The starting design was a nanobody set against a helical face of the flagellar biosynthetic protein FliS from Polynucleobacter.

Target sequence: MNKAALKYADGNNLTSVMAADARELIVLIHERIFDHLTTAKKALENDQMPADSFVKASDLIIKGLLGCLDYKKGKEIAENLSVIYLWSIQELISARAERSADKVQDVINTLTPLYEAWVEISDRV

Starting nanobody: EVQLVESGGGLVQAGGSLGLSCSASGLSISDYSMGWYRQAPGKQREFVARIFTGGSTIYADTVKGRFTISRDNAKNTVYLQMNSLKPEDTAVYYCSSRALFSSSYWGQGTLVTVSS

This is the structural model for those sequences.
């Protein structure tokens, strides 16, 4: 999944669907998601319920990432990205319901290579 | 004017440990996302670890549980503690800095060789 997204995330496709400033904002949004997920994981490891962190991470994925995809210009790339982001939301719902730090870590792991792909594309200027 | 200088590389036996440092000048690491990458001979550079300005960390699957990234903002230095080293960890390790709306800066690299 992440290798396919990287392959299709070359500069021509991403430049067509996003302004340069939007690429930097996508990177920042992922960084904020990682902050909230890290907070959530640590809280669960201490037997606390980090409801605020789950909400903030999910909101950033829905509004900041899914809401920014251009399916008309992005086509298969946008669809593949949405699959990853939608899976992340579902896994966070499960992680919260099950109080599972491991599932929070699974989301972090899944988003990590995608984040690094966005960073690489943003650094192309 | 910006410089990232890696140090601490060397030869180590499999199962051993090694600590890398990245000293920064010309920028304050507290304002940057700091990362470690590595490149083995004949292979593409790959992500190892990153620490964000807020202190959160992410790791490549291949190093989780064995490597730890940390920072000391007062010393303007980023660290990579590598434990349980394997021959496949042999590579040139690079320090990288990144901030919004700026290019990444890269160090020259430090060689880590893990013998079996």
């Amino acid at each position: 999944m992440n290798k396919a997204a990287l392959k299709y995330a070359d500069g021509n496709n991403l430049t067509s669907v996003m302004a340069a400033d939007a690429r930097e904002l996508i990177v920042l949004i992922h960084e904020r998601i990682f902050d909230h997920l890290t907070t959530a994981k640590k809280a669960l490891e201490n037997d606390q319920m980090p409801a605020d962190s789950f909400v903030k991470a999910s909101d950033l994925i829905i509004k900041g990432l899914l809401g920014c995809l251009d399916y008309k210009k992005g086509k298969e790339i946008a669809e593949n990205l949405s699959v990853i982001y939608l899976w992340s939301i579902q896994e966070l719902i499960s992680a919260r319901a099950e109080r599972s730090a491991d599932k929070v870590q699974d989301v972090i792991n899944t988003l990590t290579p995608l984040y690094e792909a966005w960073v690489e594309i943003s650094d192309r200027v | 004017e910006v410089q990232l200088v890696e140090s601490g590389g060397g030869l180590v036996q499999a199962g051993g440990s090694l600590g890398l440092s990245c000293s920064a000048s010309g920028l304050s690491i507290s304002d940057y996302s700091m990362g470690w990458y590595r490149q083995a001979p004949g292979k593409q550079r790959e992500f190892v670890a990153r620490i964000f300005t807020g202190g959160s960390t992410i790791y490549a699957d291949t190093v989780k549980g064995r490597f730890t990234i940390s920072r000391d903002n007062a010393k303007n230095t980023v660290y990579l503690q590598m434990n349980s080293l394997k021959p496949e960890d042999t590579a040139v390790y690079y320090c990288s800095s990144r901030a919004l709306f700026s290019s990444s800066y890269w160090g020259q690299g430090t060689l880590v060789t893990v013998s079996s």

All structures and binding changes here were computed, not measured. Numbering runs sequentially along each chain, with no antibody scheme.

In the nanobody's CDR2, F52 and I58 rested against the target's F34 and Y115, and S56 hydrogen-bonded to its D35. CDR3 reached the target's E24, L28 and D123. Nanobody Y37, F47 and R50 gathered around target E116, and framework K64 met target N109.

The first variant, Y59R in CDR2, left predicted binding essentially unchanged. Tyrosine and arginine both only grazed target T112, and nanobody K64 lost its contact with N109 at no evident cost. The starting design remained the parent sequence.

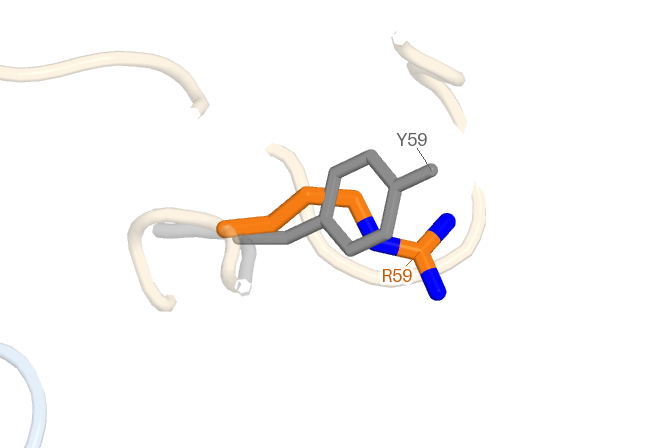
Y59R, with no target residue near enough to draw; in close-ups the old side chain is gray, the new one orange and target residues blue. These views use one predicted model apiece and draw its polar contacts as dashes; only those that persist from model to model count as bonds in the text.

S104R, in CDR3, came out ahead in the prediction. Serine's hydrogen bond to target D123 became a salt bridge, and a positive charge plausibly suited this acidic patch. The substitution entered the parent sequence.

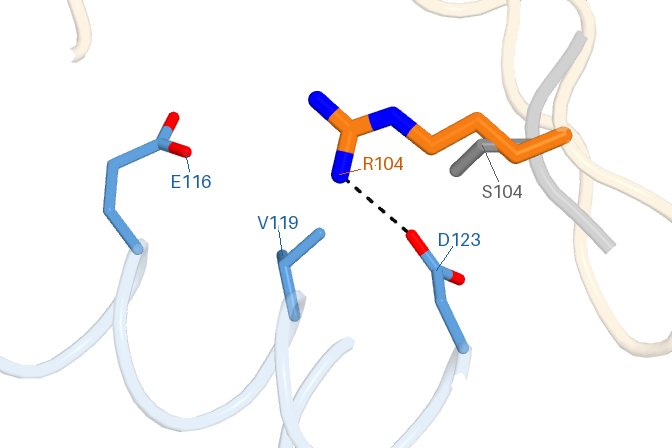
S104R with target E116, V119 and D123.

R98L, also in CDR3, was expected to reduce affinity sharply. Arginine had formed salt bridges with target E24 and D123, leaned on V119 and hydrogen-bonded to S122. With leucine, the nanobody could not be placed reliably, perhaps because an uncharged side chain left those carboxylates without a partner.

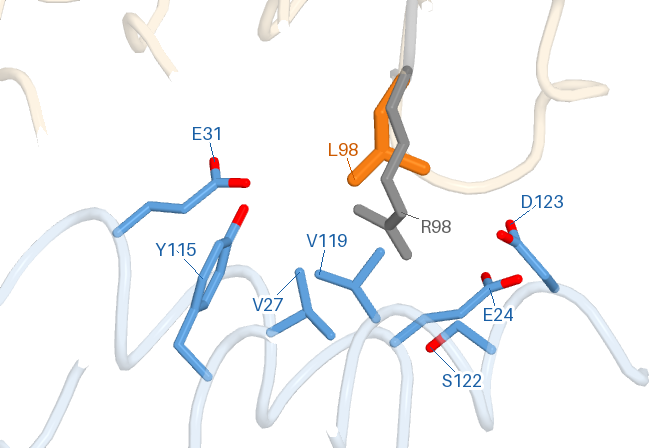
R98L with target E24, V27, E31, Y115, V119, S122 and D123.

S56G was predicted to boost binding greatly. It gave up serine's contact with target T38, but the backbone of nanobody G54, G55 and G56 now hydrogen-bonded to target D35, and nanobody T53 bonded to R32. Glycine allows backbone angles that other residues resist, and it probably let CDR2 curl around the aspartate. G56 joined R104 in the parent sequence.

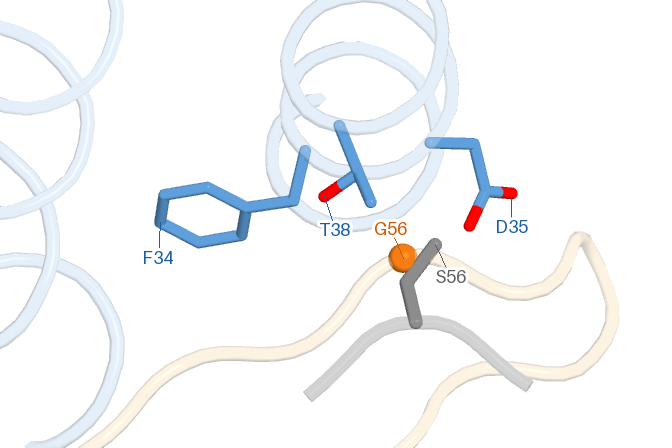
S56G with target F34, D35 and T38.

T53E+Y59R+L100I fell far behind in the prediction. Nanobody position 53 traded its bond to target R32 for a negative charge beside E31, and the loop's backbone bonds to D35 vanished. I100 kept leucine's contacts with target E24 and L28, while R59 stayed peripheral. Repulsion was a likely cause, though the substitution at 53 was not tested alone.

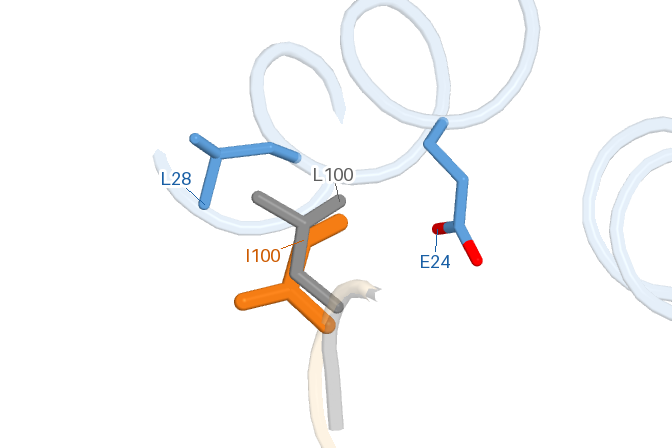
L100I with target E24 and L28.

The calculation strongly disfavored F52Q+G54P+G56S and gave no dependable placement. Nanobody F52 had lain against target E31, F34 and Y115, while both glycines had bonded to D35. Glutamine lacks the ring and proline has no backbone NH to donate, but the blame could not be divided.

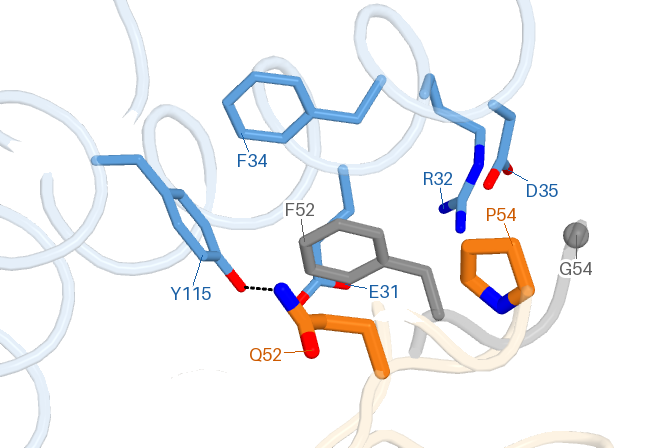
F52Q and G54P with target E31, R32, F34, D35 and Y115.

F52V alone was predicted to be very harmful. Valine still touched target E31 but no longer reached F34 or Y115, suggesting that a small hydrophobic side chain could not fill the space.

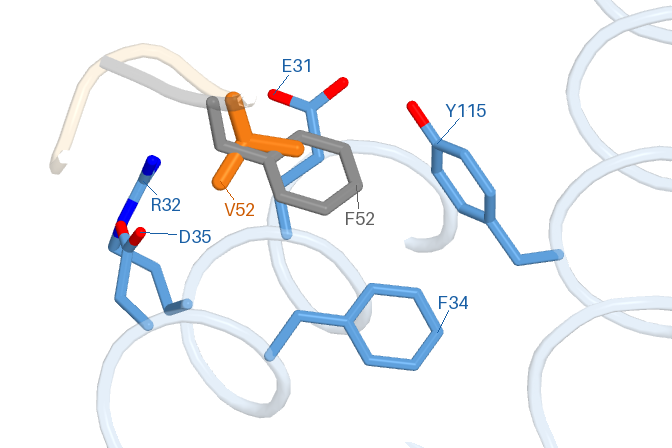
F52V with target E31, R32, F34, D35 and Y115.

S30E+G56S+F101S was expected to reduce affinity substantially. Position 30, in CDR1, had no lasting target contact either way, and S101 met target E24 through its backbone where phenylalanine had leaned against it. S56 recovered its original contacts with D35 and T38, but the bonds from nanobody T53, G54 and G55 disappeared. That reversal of the earlier gain could explain much of the decline.

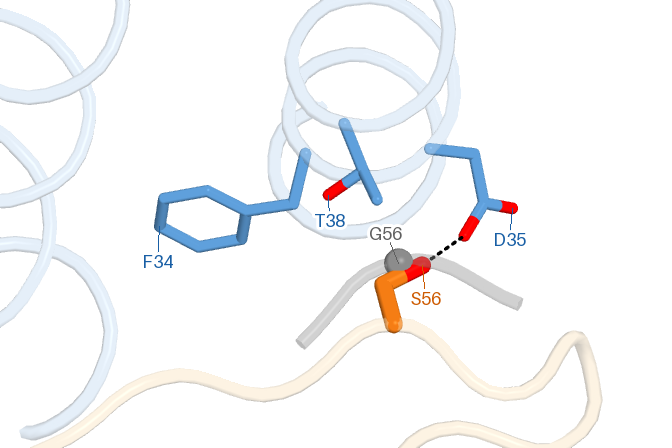
G56S with target F34, D35 and T38.

G56A came out behind in the prediction. Alanine touched target T38, yet the loop lost its backbone bonds to D35 and its bond to R32. Even a methyl group apparently disturbed the arrangement that glycine allowed, so G56 stayed.

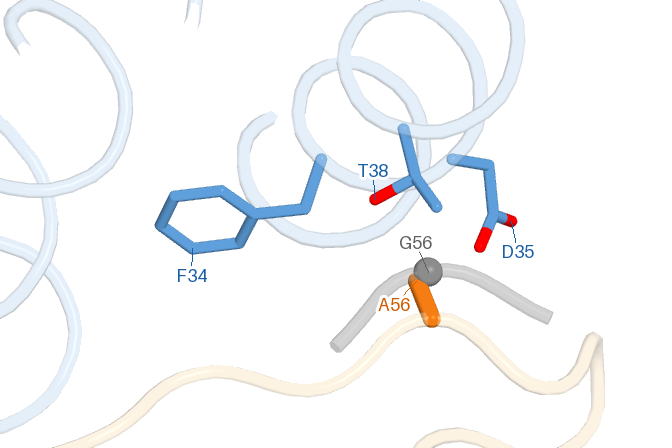
G56A with target F34, D35 and T38.

F52L was predicted to diminish binding severely. Leucine contacted target E31, F34 and D35 but missed Y115. Nearby, nanobody G55, T57 and I58 lost contacts with D35, T38 and T112, respectively. The flat ring seemed to seat the surrounding loop in a way that leucine could not.

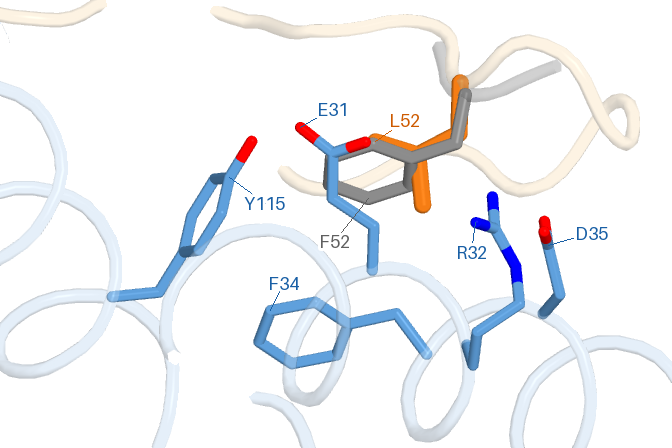
F52L with target E31, R32, F34, D35 and Y115.

R98K+L100Y+F101G, all in CDR3, was favored by the calculation. Lysine kept the salt bridge to target E24, though not arginine's other contacts. Tyrosine extended leucine's footprint on E24 and L28 to include L25, and G101 offered a backbone hydrogen bond to E24. Wider hydrophobic coverage with the charge preserved may have helped, but the credit belonged to the set, which passed into the parent sequence.

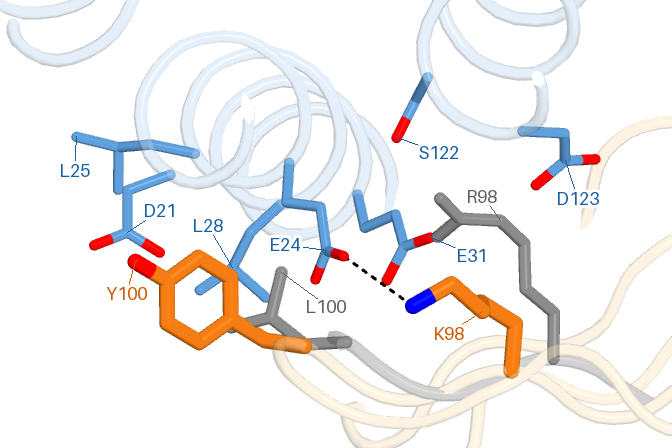
L100Y and R98K with target D21, E24, L25, L28, E31, S122 and D123.

G54N+G55Y+I58H was predicted to be highly harmful, and its position on the target was uncertain. It replaced glycines that had bonded to target D35 and put a more polar histidine where isoleucine had nestled among F34, T112 and Y115. Either the loop's shape or its hydrophobic fit might have suffered.

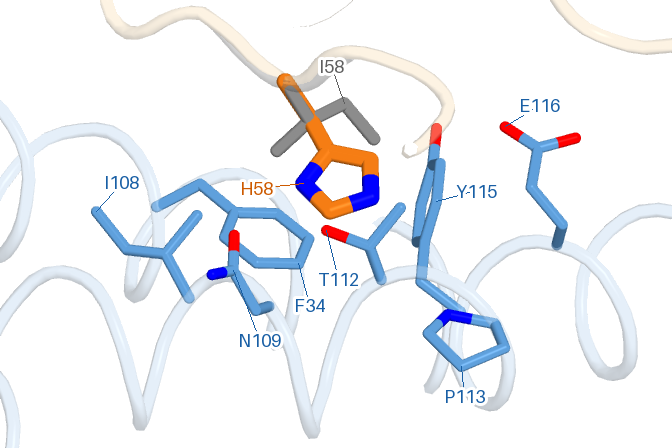
I58H laid onto the earlier design's pose, with target F34, I108, N109, T112, P113, Y115 and E116.

Y59I+Y100L+G101A came out well behind in the prediction. Leucine gave up target L25, alanine only brushed E24 where glycine had bonded, and I59 made no persistent contact. A new salt bridge from nanobody R104 to target E120 did not compensate. The result hinted that Y100, G101 or both had contributed to the earlier gain.

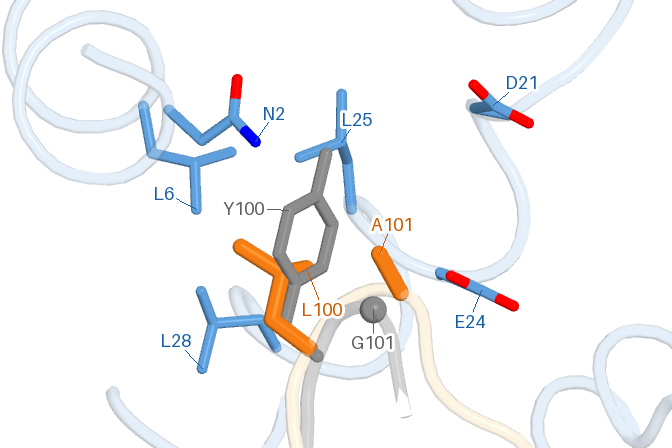
Y100L and G101A with target N2, L6, D21, E24, L25 and L28.

F52T+I58V+R104I was expected to reduce affinity markedly. Threonine touched target E31 and hydrogen-bonded to D35 but left F34 and Y115, and nanobody G54 and G55 lost their bonds to D35. V58 preserved isoleucine's partners, while I104 touched D123 without a salt bridge. Losing the ring, the charge or both could account for the outcome.

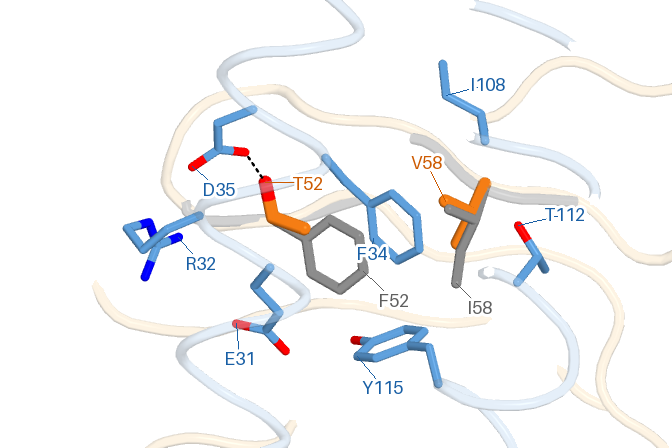
I58V and F52T, with the old binder laid onto the new pose, beside target E31, R32, F34, D35, I108, T112 and Y115.

G55Y was predicted to be harmless, though no improvement, and the parent sequence kept glycine. The backbone bond to target D35 gave way to glancing contact with D35 and T38. This position apparently had room for bulk, which pointed toward G54N or I58H in the earlier combination containing G55Y.

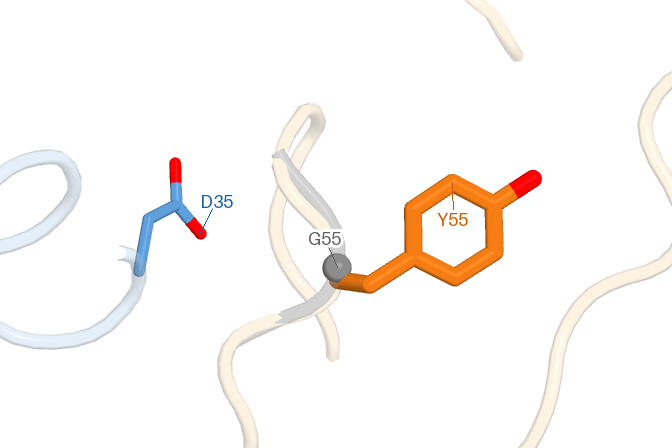
G55Y with target D35.

F52N was heavily disfavored by the calculation, with no trustworthy binding position. A short polar amide presumably could not replace the ring's fit against target E31, F34 and Y115.

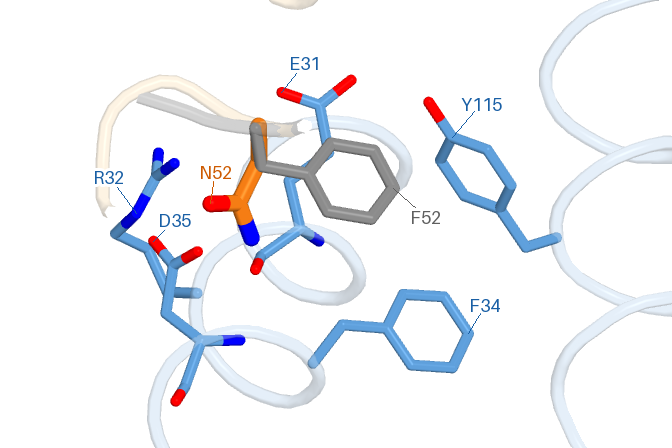
F52N laid onto the earlier design's pose, with target E31, R32, F34, D35 and Y115.

S33M, in CDR1, was predicted to diminish binding drastically, and it too left the placement unresolved. Serine had only skimmed target E31 and Y115, so lost contacts explained little. Methionine may simply have been too large for the gap.

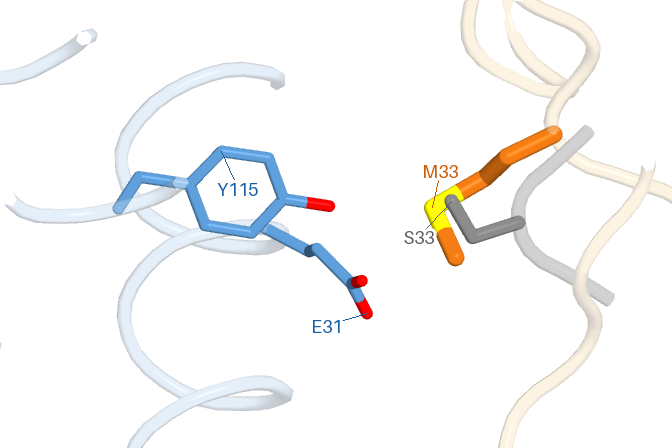
S33M with target E31 and Y115.

The best design overall carried S56G+R98K+L100Y+F101G+S104R. It came out far ahead of the start in the prediction, with a confidently modelled interface.

Final nanobody: EVQLVESGGGLVQAGGSLGLSCSASGLSISDYSMGWYRQAPGKQREFVARIFTGGGTIYADTVKGRFTISRDNAKNTVYLQMNSLKPEDTAVYYCSSKAYGSSRYWGQGTLVTVSS

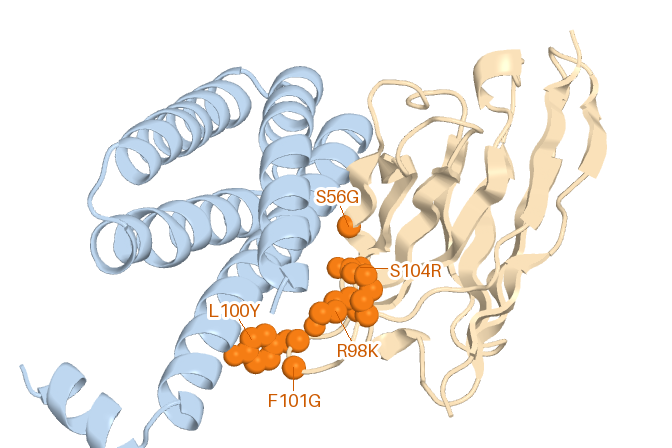
The final complex, with the target pale blue, the nanobody pale orange and side chains that differ from the start as orange spheres.

For this target, the predictions favored an aromatic anchor, a flexible loop and positive charges facing acidic residues. In CDR2, that meant phenylalanine at 52 against target F34 and Y115, with hydrophobic I58 beside it, and glycine at 56 so that the backbone could engage D35. In CDR3, it meant basic side chains at 98 and 104 facing target E24 and D123, with Y100 over L25 and L28 and G101 next to it, although K98, Y100 and G101 were gained only as a set. Nanobody Y37, F47 and R50 around target E116 were never varied, while positions 55 and 59 each tolerated a large replacement.

The predictions argued against smaller or polar residues at nanobody position 52, even alanine or serine at 56, leucine in place of the charge at 98, bulk at 33 and, less certainly, an acid at 53 beside the target's E31.